Designing a nanobody against the quinol monooxygenase YgiN

The nanobody covers a helical surface of YgiN from Flavobacteriaceae, where isoleucine, leucine and methionine side chains lie among charged and polar ones. All structures here are models, and every effect on binding comes from calculation rather than experiment.

Target sequence: MALVEVRSNKRSEFLNIMQEVALKTKEDHYCEKFEIYQDVENENIFSFFGSWKNPNGFRMHLKSDQFTMVLIALKLLKKNPEIRYFKNQMTMGIHGLKELRNILQAH

Starting nanobody: QVQLQESGGGLVQPGGSLRLSCAASGTTVLSRIMGWYRQAPGKERELVASIYLSGIAYYAESVEGRFTISRDNVKNTLYLQMNSLKPEDTAMYYCRDYSRGSWGQGTQVTVSS

A model of the two together, with the target as the first chain:
Amino acid sequence: MALVEVRSNKRSEFLNIMQEVALKTKEDHYCEKFEIYQDVENENIFSFFGSWKNPNGFRMHLKSDQFTMVLIALKLLKKNPEIRYFKNQMTMGIHGLKELRNILQAH
Amino acid sequence: QVQLQESGGGLVQPGGSLRLSCAASGTTVLSRIMGWYRQAPGKERELVASIYLSGIAYYAESVEGRFTISRDNVKNTLYLQMNSLKPEDTAMYYCRDYSRGSWGQGTQVTVSS
Repeated sequence: MALVEVRSNKRSEFLNIMQEVALKTKEDHYCEKFEIYQDVENENIFSFFGSWKNPNGFRMHLKSDQFTMVLIALKLLKKNPEIRYFKNQMTMGIHGLKELRNILQAH
Repeated sequence: QVQLQESGGGLVQPGGSLRLSCAASGTTVLSRIMGWYRQAPGKERELVASIYLSGIAYYAESVEGRFTISRDNVKNTLYLQMNSLKPEDTAMYYCRDYSRGSWGQGTQVTVSS
């Protein structure tokens, strides 16, 4: 996951590059998900969420053409991006959260 | 299939300069993102620089400040201006069209005294 703030006069250029990145990344057989979100309160703030089937798939992505396009897009940022890498992550729906809440409230 | 032709390589002394060119065959338009890579003997091909249609560019740390990537969108030609050349810059240089995944045949750059 990456969180970025784009310079205000570069937002359209950034989105153009990142849309092409998303299209090429979705062609990657190891890519399960690649999504771009915009902050509802600040139109220059974006987050990117990507998941790959395994660590080798992600390492191949880092060597890819689409990642080179990401490096170009990063030149349009106001400040250094916040980038987070997660491995072996748990997923739960609202049911899982309600069950955790019930467990916590019992004590 | 796009064919790319690199030119401008040669033998140069340390501290010298070269300008590489890359043209697509026929009337083919260069992709919105283009790049230069290099491969020294016994090494993997590595990114040197890449450029977006607008002129925004990325450079490898080893060449930043010495090399300049540029493109002429009317002529559909990609350039690499290489200044302050070092023996470590000796390699076969390739241009790449990122949307099509195409490579050129390469042009040799040799930096030696």

Residues are numbered sequentially along each chain, not by an antibody scheme. Each variant is built on and compared with the parent, the best design so far. Substitutions are always in the nanobody.

1. What do Tyr52Gly and Tyr58Phe do together in CDR2? Tyr52 packs against the target's Glu13 and Ile17, and Tyr58 against its Leu71. Prediction: affinity decreases, and the variant has no reliable pose. Losing the ring at 52 probably removes useful packing, but the two substitutions cannot be judged separately.

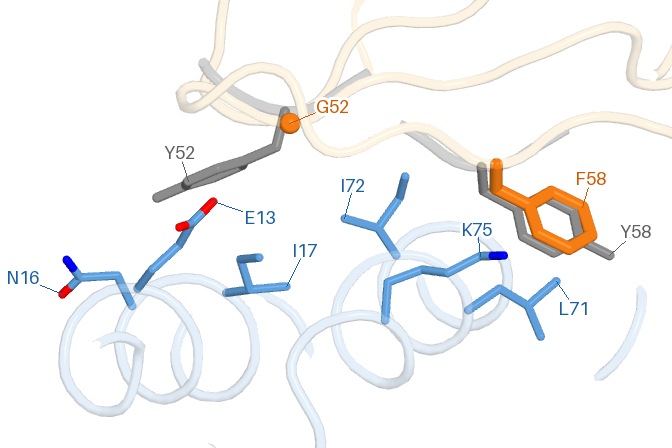
Tyr52Gly and Tyr58Phe near target Glu13, Ile17 and Leu71, with old side chains gray, new ones orange and target residues blue. In every panel, a dashed line is a polar contact in that particular model; the text counts only contacts that most of the models share.

2. How does Arg32Tyr fare in CDR1, where the arginine forms a salt bridge with the target's Glu20? Prediction: affinity falls, and the binding geometry becomes uncertain. A neutral ring presumably cannot replace a positive charge beside the glutamate.

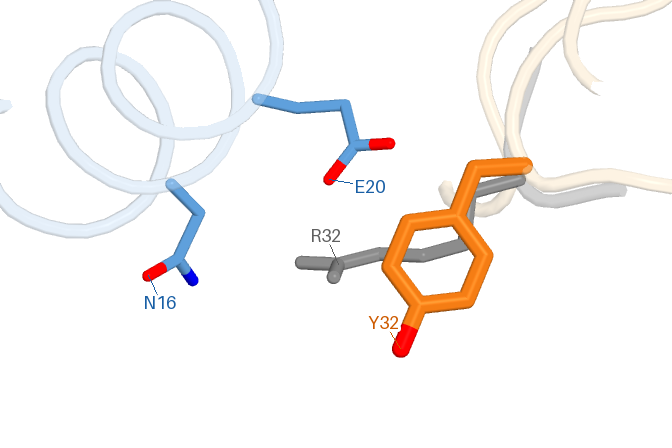
Arg32Tyr with target Asn16 and Glu20.

3. What about Tyr52Phe, which removes only the hydroxyl from the ring lying against target Glu13 and Ile17? Prediction: affinity decreases, with no dependable model of the complex. The hydroxyl seems to matter, though the parent's contacts show no hydrogen bond to explain why.

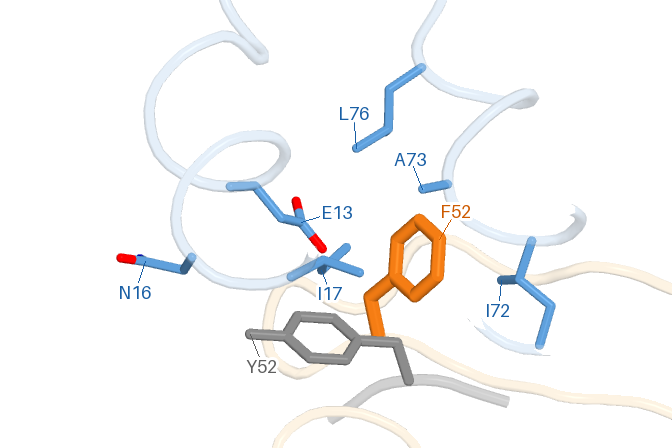
Tyr52Phe with target residues including Glu13, Ile17 and Ile72.

4. What follows from Ile51Val, at a CDR2 residue that only grazes the target's Ile72? Prediction: affinity is essentially unchanged, so the parent stays. Valine grazes Ile72 too, suggesting that the missing methyl group contributes little.

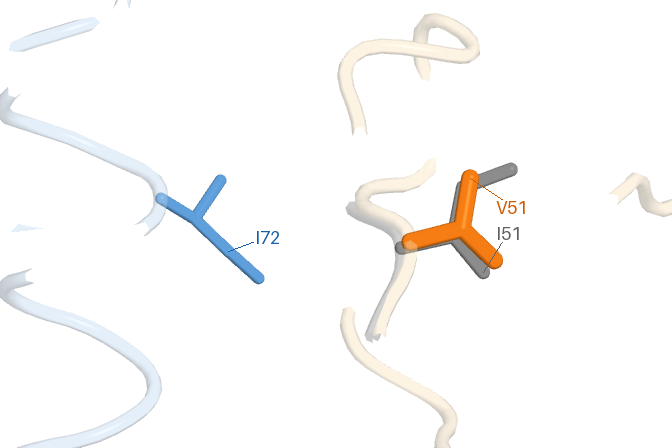
Ile51Val with target Ile72.

5. What happens when Arg32Asp reverses the charge that pairs with target Glu20? Prediction: affinity decreases sharply, and the nanobody cannot be placed with confidence. Repulsion between two carboxylates would explain a larger loss than with neutral tyrosine.

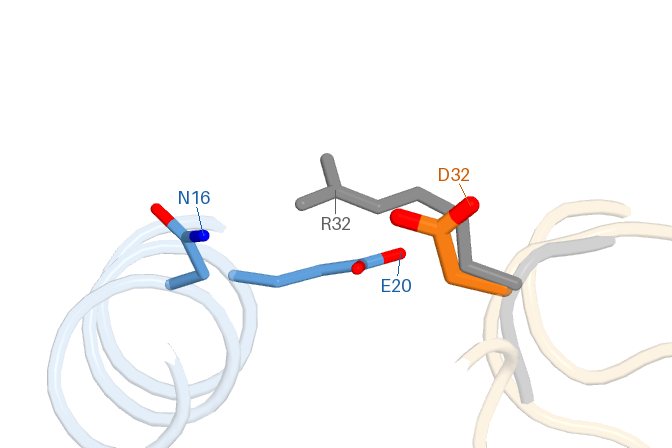
Arg32Asp laid onto the parent's pose, with target Asn16 and Glu20.

6. How do Ile33Tyr and Tyr52Leu work as a pair? Ile33 in CDR1 rests on the target's Met69, and Tyr52 on its Glu13 and Ile17. Prediction: affinity goes down, and the pose is unresolved. Since even phenylalanine is unfavorable at 52, leucine could account for the loss, leaving the effect of Tyr33 unknown.

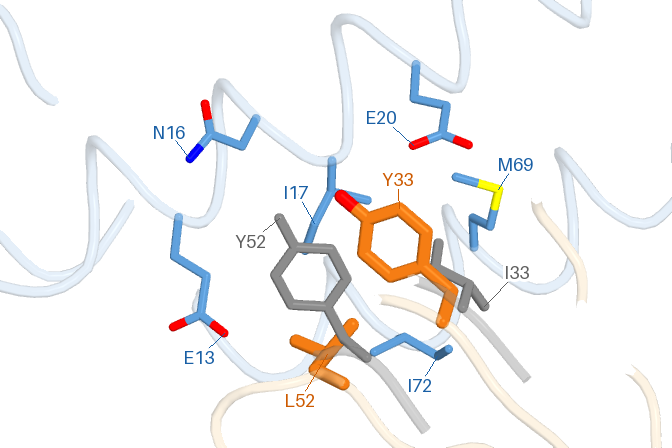
Ile33Tyr and Tyr52Leu with target residues including Glu13, Ile17 and Met69.

7. What does Ile56Trp do in CDR2, where isoleucine packs against the target's Ile72, Lys75 and Leu76? Prediction: there is a large decrease in affinity, and no trustworthy pose emerges. The indole is probably too bulky to settle against this helix.

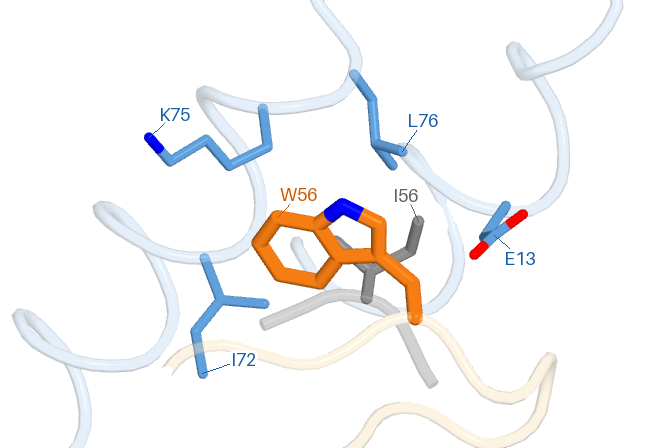
Ile56Trp with target Glu13, Ile72, Lys75 and Leu76.

8. What comes of combining Ile51Leu with Tyr58Phe? Ile51 brushes target Ile72, while Tyr58 leans on target Leu71. Prediction: affinity decreases, and the model leaves the binding mode in doubt. Altered branching at 51 or the missing hydroxyl at 58 could be responsible. Tyr58Phe also appears in variant 1, but never alone.

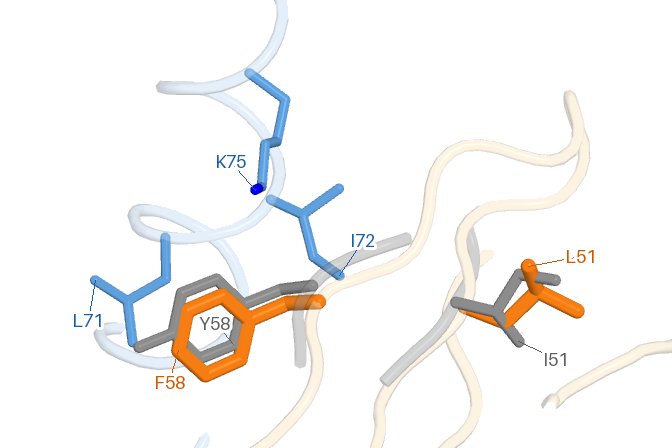
Ile51Leu and Tyr58Phe with target Leu71, Ile72 and Lys75.

9. How does Ser50Gln affect a CDR2 position that only just reaches the target's Thr68 and Ile72? Prediction: affinity drops steeply, without a credible pose. Serine's light contact may conceal a tight space, too small for a long polar side chain.

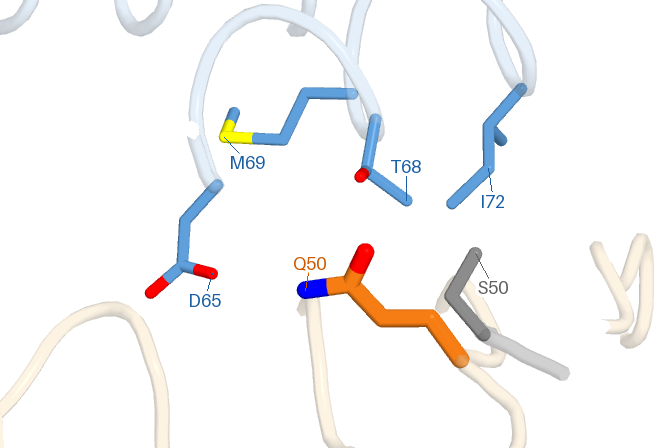
Ser50Gln with target Asp65, Thr68, Met69 and Ile72.

10. What does Ile56Thr change, given the isoleucine's packing on target Ile72, Lys75 and Leu76? Prediction: affinity increases, and this variant becomes the parent. Thr56 gives up Lys75, keeps Ile72 and Leu76, and gains a hydrogen bond to the target's Glu13. Its compact shape, offering both a methyl and a hydroxyl, seems suited to this boundary between nonpolar and charged surface.

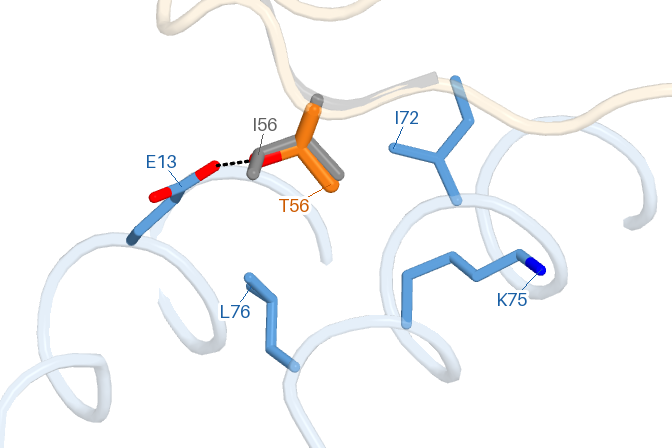
Ile56Thr with target Glu13, Ile72, Lys75 and Leu76.

11. What is the effect of Tyr52Arg, which puts a positive charge where the ring meets target Glu13 and Ile17? Prediction: affinity decreases markedly, and the pose is unreliable. Any attraction to Glu13 apparently fails to make up for losing tyrosine's fit against Ile17.

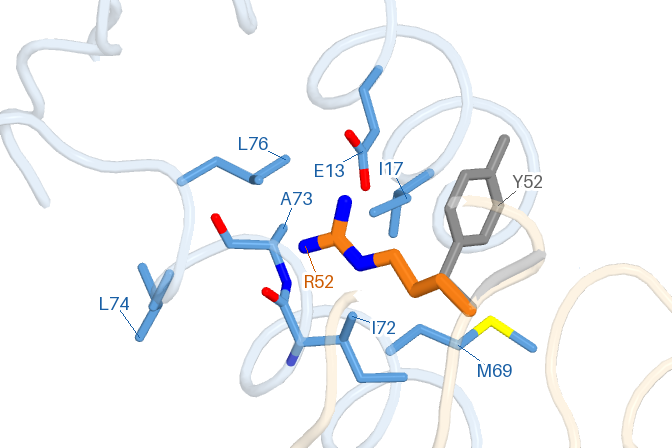
Tyr52Arg laid onto the parent's pose, with target residues including Glu13, Ile17 and Ile72.

12. What do Ser50Pro and Ser99Ile do together? In the current parent, Ser50 packs on target Ile72, and Ser99 in CDR3 lightly touches target Glu20 and Lys24. Prediction: affinity rises, and both substitutions are carried forward. Pro50 packs against Thr68 as well as Ile72, and Ile99 against Glu20, while the nanobody's Tyr58 loses a contact with Ile72. Compact proline may fill a space that glutamine overruns, but either substitution could supply the gain.

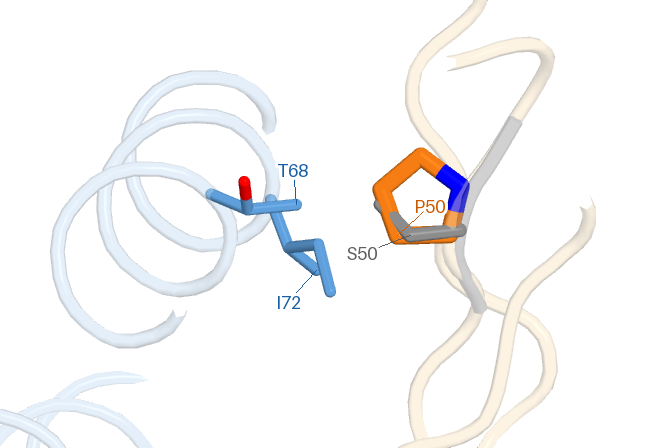
Ser50Pro with target Thr68 and Ile72.

13. What does Ile33Phe do where the isoleucine now contacts target Glu20 and Met69? Prediction: affinity increases, making this the new parent. Phe33 keeps both contacts and also reaches target Ile17 and Ile72. Elsewhere in the nanobody, Tyr52 gains packing on Ile72 and Ile99 loses its packing on Glu20. The broader ring probably covers more of the nonpolar patch.

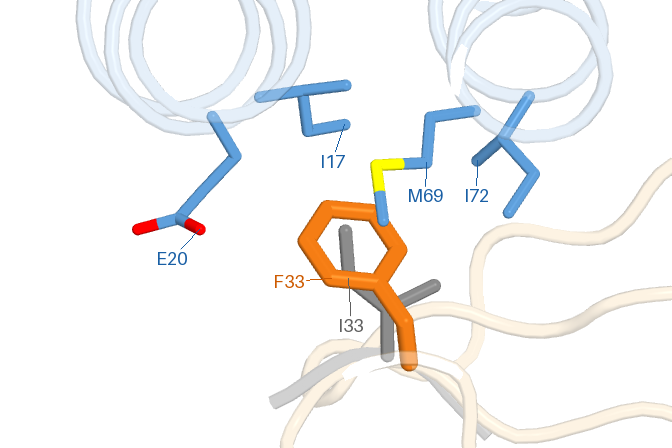
Ile33Phe with target Ile17, Glu20, Met69 and Ile72.

14. How does Thr56Met compare, when threonine hydrogen-bonds to target Glu13 and packs on Ile72 and Leu76? Prediction: affinity decreases, so Thr56 stays. Methionine touches Ile72, Lys75 and Leu76, as the original isoleucine does, but makes no bond to Glu13. That bond appears to be worth more than the extra packing.

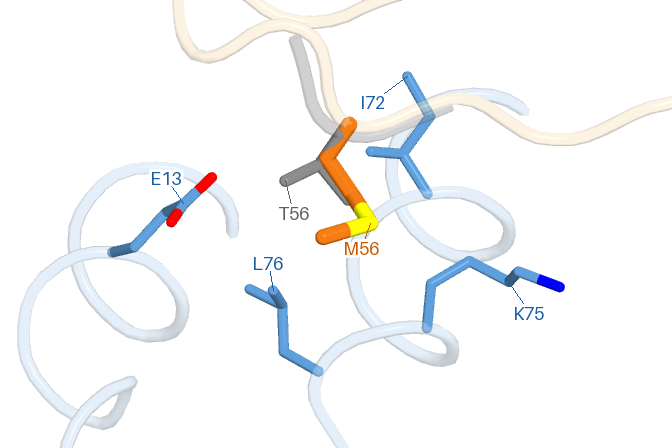
Thr56Met with target Glu13, Ile72, Lys75 and Leu76.

15. What results from Arg96His and Tyr98Leu in CDR3? Arg96 forms a salt bridge with the target's Asp65, and Tyr98 lies against Asp65 and Thr68. Prediction: affinity holds about level, and the parent is retained. His96 hydrogen-bonds to Asp65 and packs on it, while Leu98 keeps the tyrosine's contacts and adds Met69. Both may be adequate replacements, or a gain at one may offset a loss at the other.

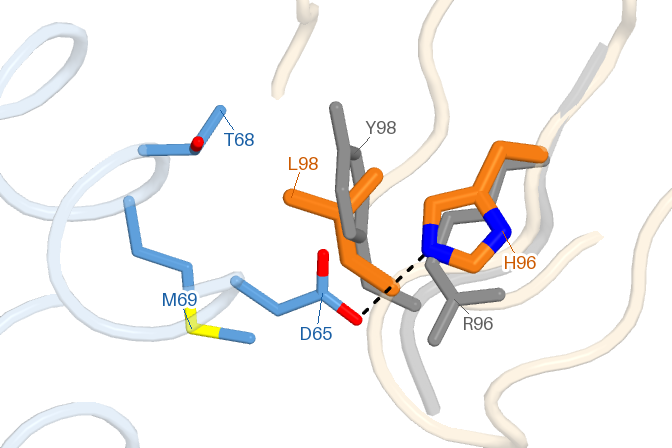
Arg96His and Tyr98Leu with target Asp65, Thr68 and Met69.

16. What does Arg32Lys do to the salt bridge with target Glu20? Prediction: affinity shows little change, and Arg32 is kept. Lysine makes only marginal contact with Glu20. Taken with the tyrosine and aspartate variants, this suggests that a nearby positive charge matters more than the exact bridge.

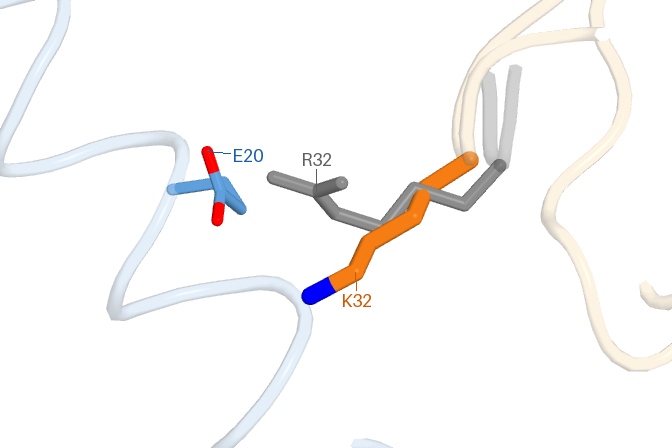
Arg32Lys with target Glu20.

The best design overall is variant 13, carrying Ile33Phe, Ser50Pro, Ile56Thr and Ser99Ile. Its predicted affinity is far higher than that of the starting nanobody, and its interface is modelled with confidence.

Final nanobody: QVQLQESGGGLVQPGGSLRLSCAASGTTVLSRFMGWYRQAPGKERELVAPIYLSGTAYYAESVEGRFTISRDNVKNTLYLQMNSLKPEDTAMYYCRDYIRGSWGQGTQVTVSS

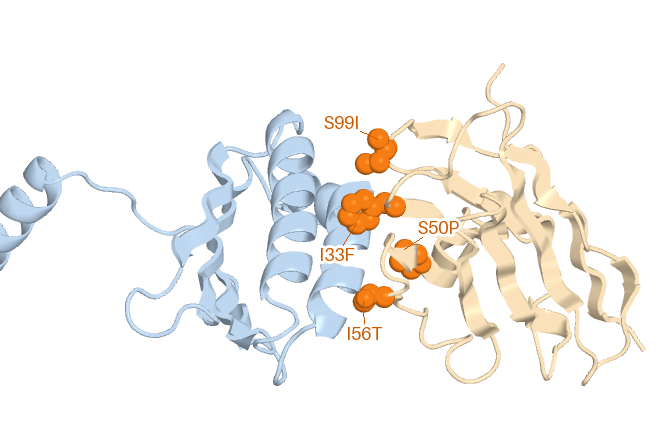
The final complex, with the target pale blue, the nanobody pale orange and side chains that differ from the start shown as orange spheres.

What does this target want from a binder? The predictions favor close packing on its Ile17, Met69 and Ile72, with polar partners for the surrounding acidic residues. On the nanobody, that means phenylalanine at 33, tyrosine at 52 and a compact residue at 50, where proline is favored in combination with Ile99. Position 56 does best with threonine, which packs on the helix and joins Ser54 in hydrogen-bonding to target Glu13. Position 32 needs a positive charge near target Glu20.

The nanobody's Arg96 and Tyr98 cover target Asp65 and Thr68, and histidine with leucine is predicted to serve about as well. Its Leu47 and Tyr58 add packing on target Thr68 and Leu71, although neither is changed on its own.

The predictions argue against an acidic or neutral aromatic residue at 32, a long polar side chain at 50, replacing Tyr52 even with phenylalanine, and large hydrophobic residues at 56. Most of the unfavorable variants lack a reliable pose, so the reasons for avoiding them remain inferences.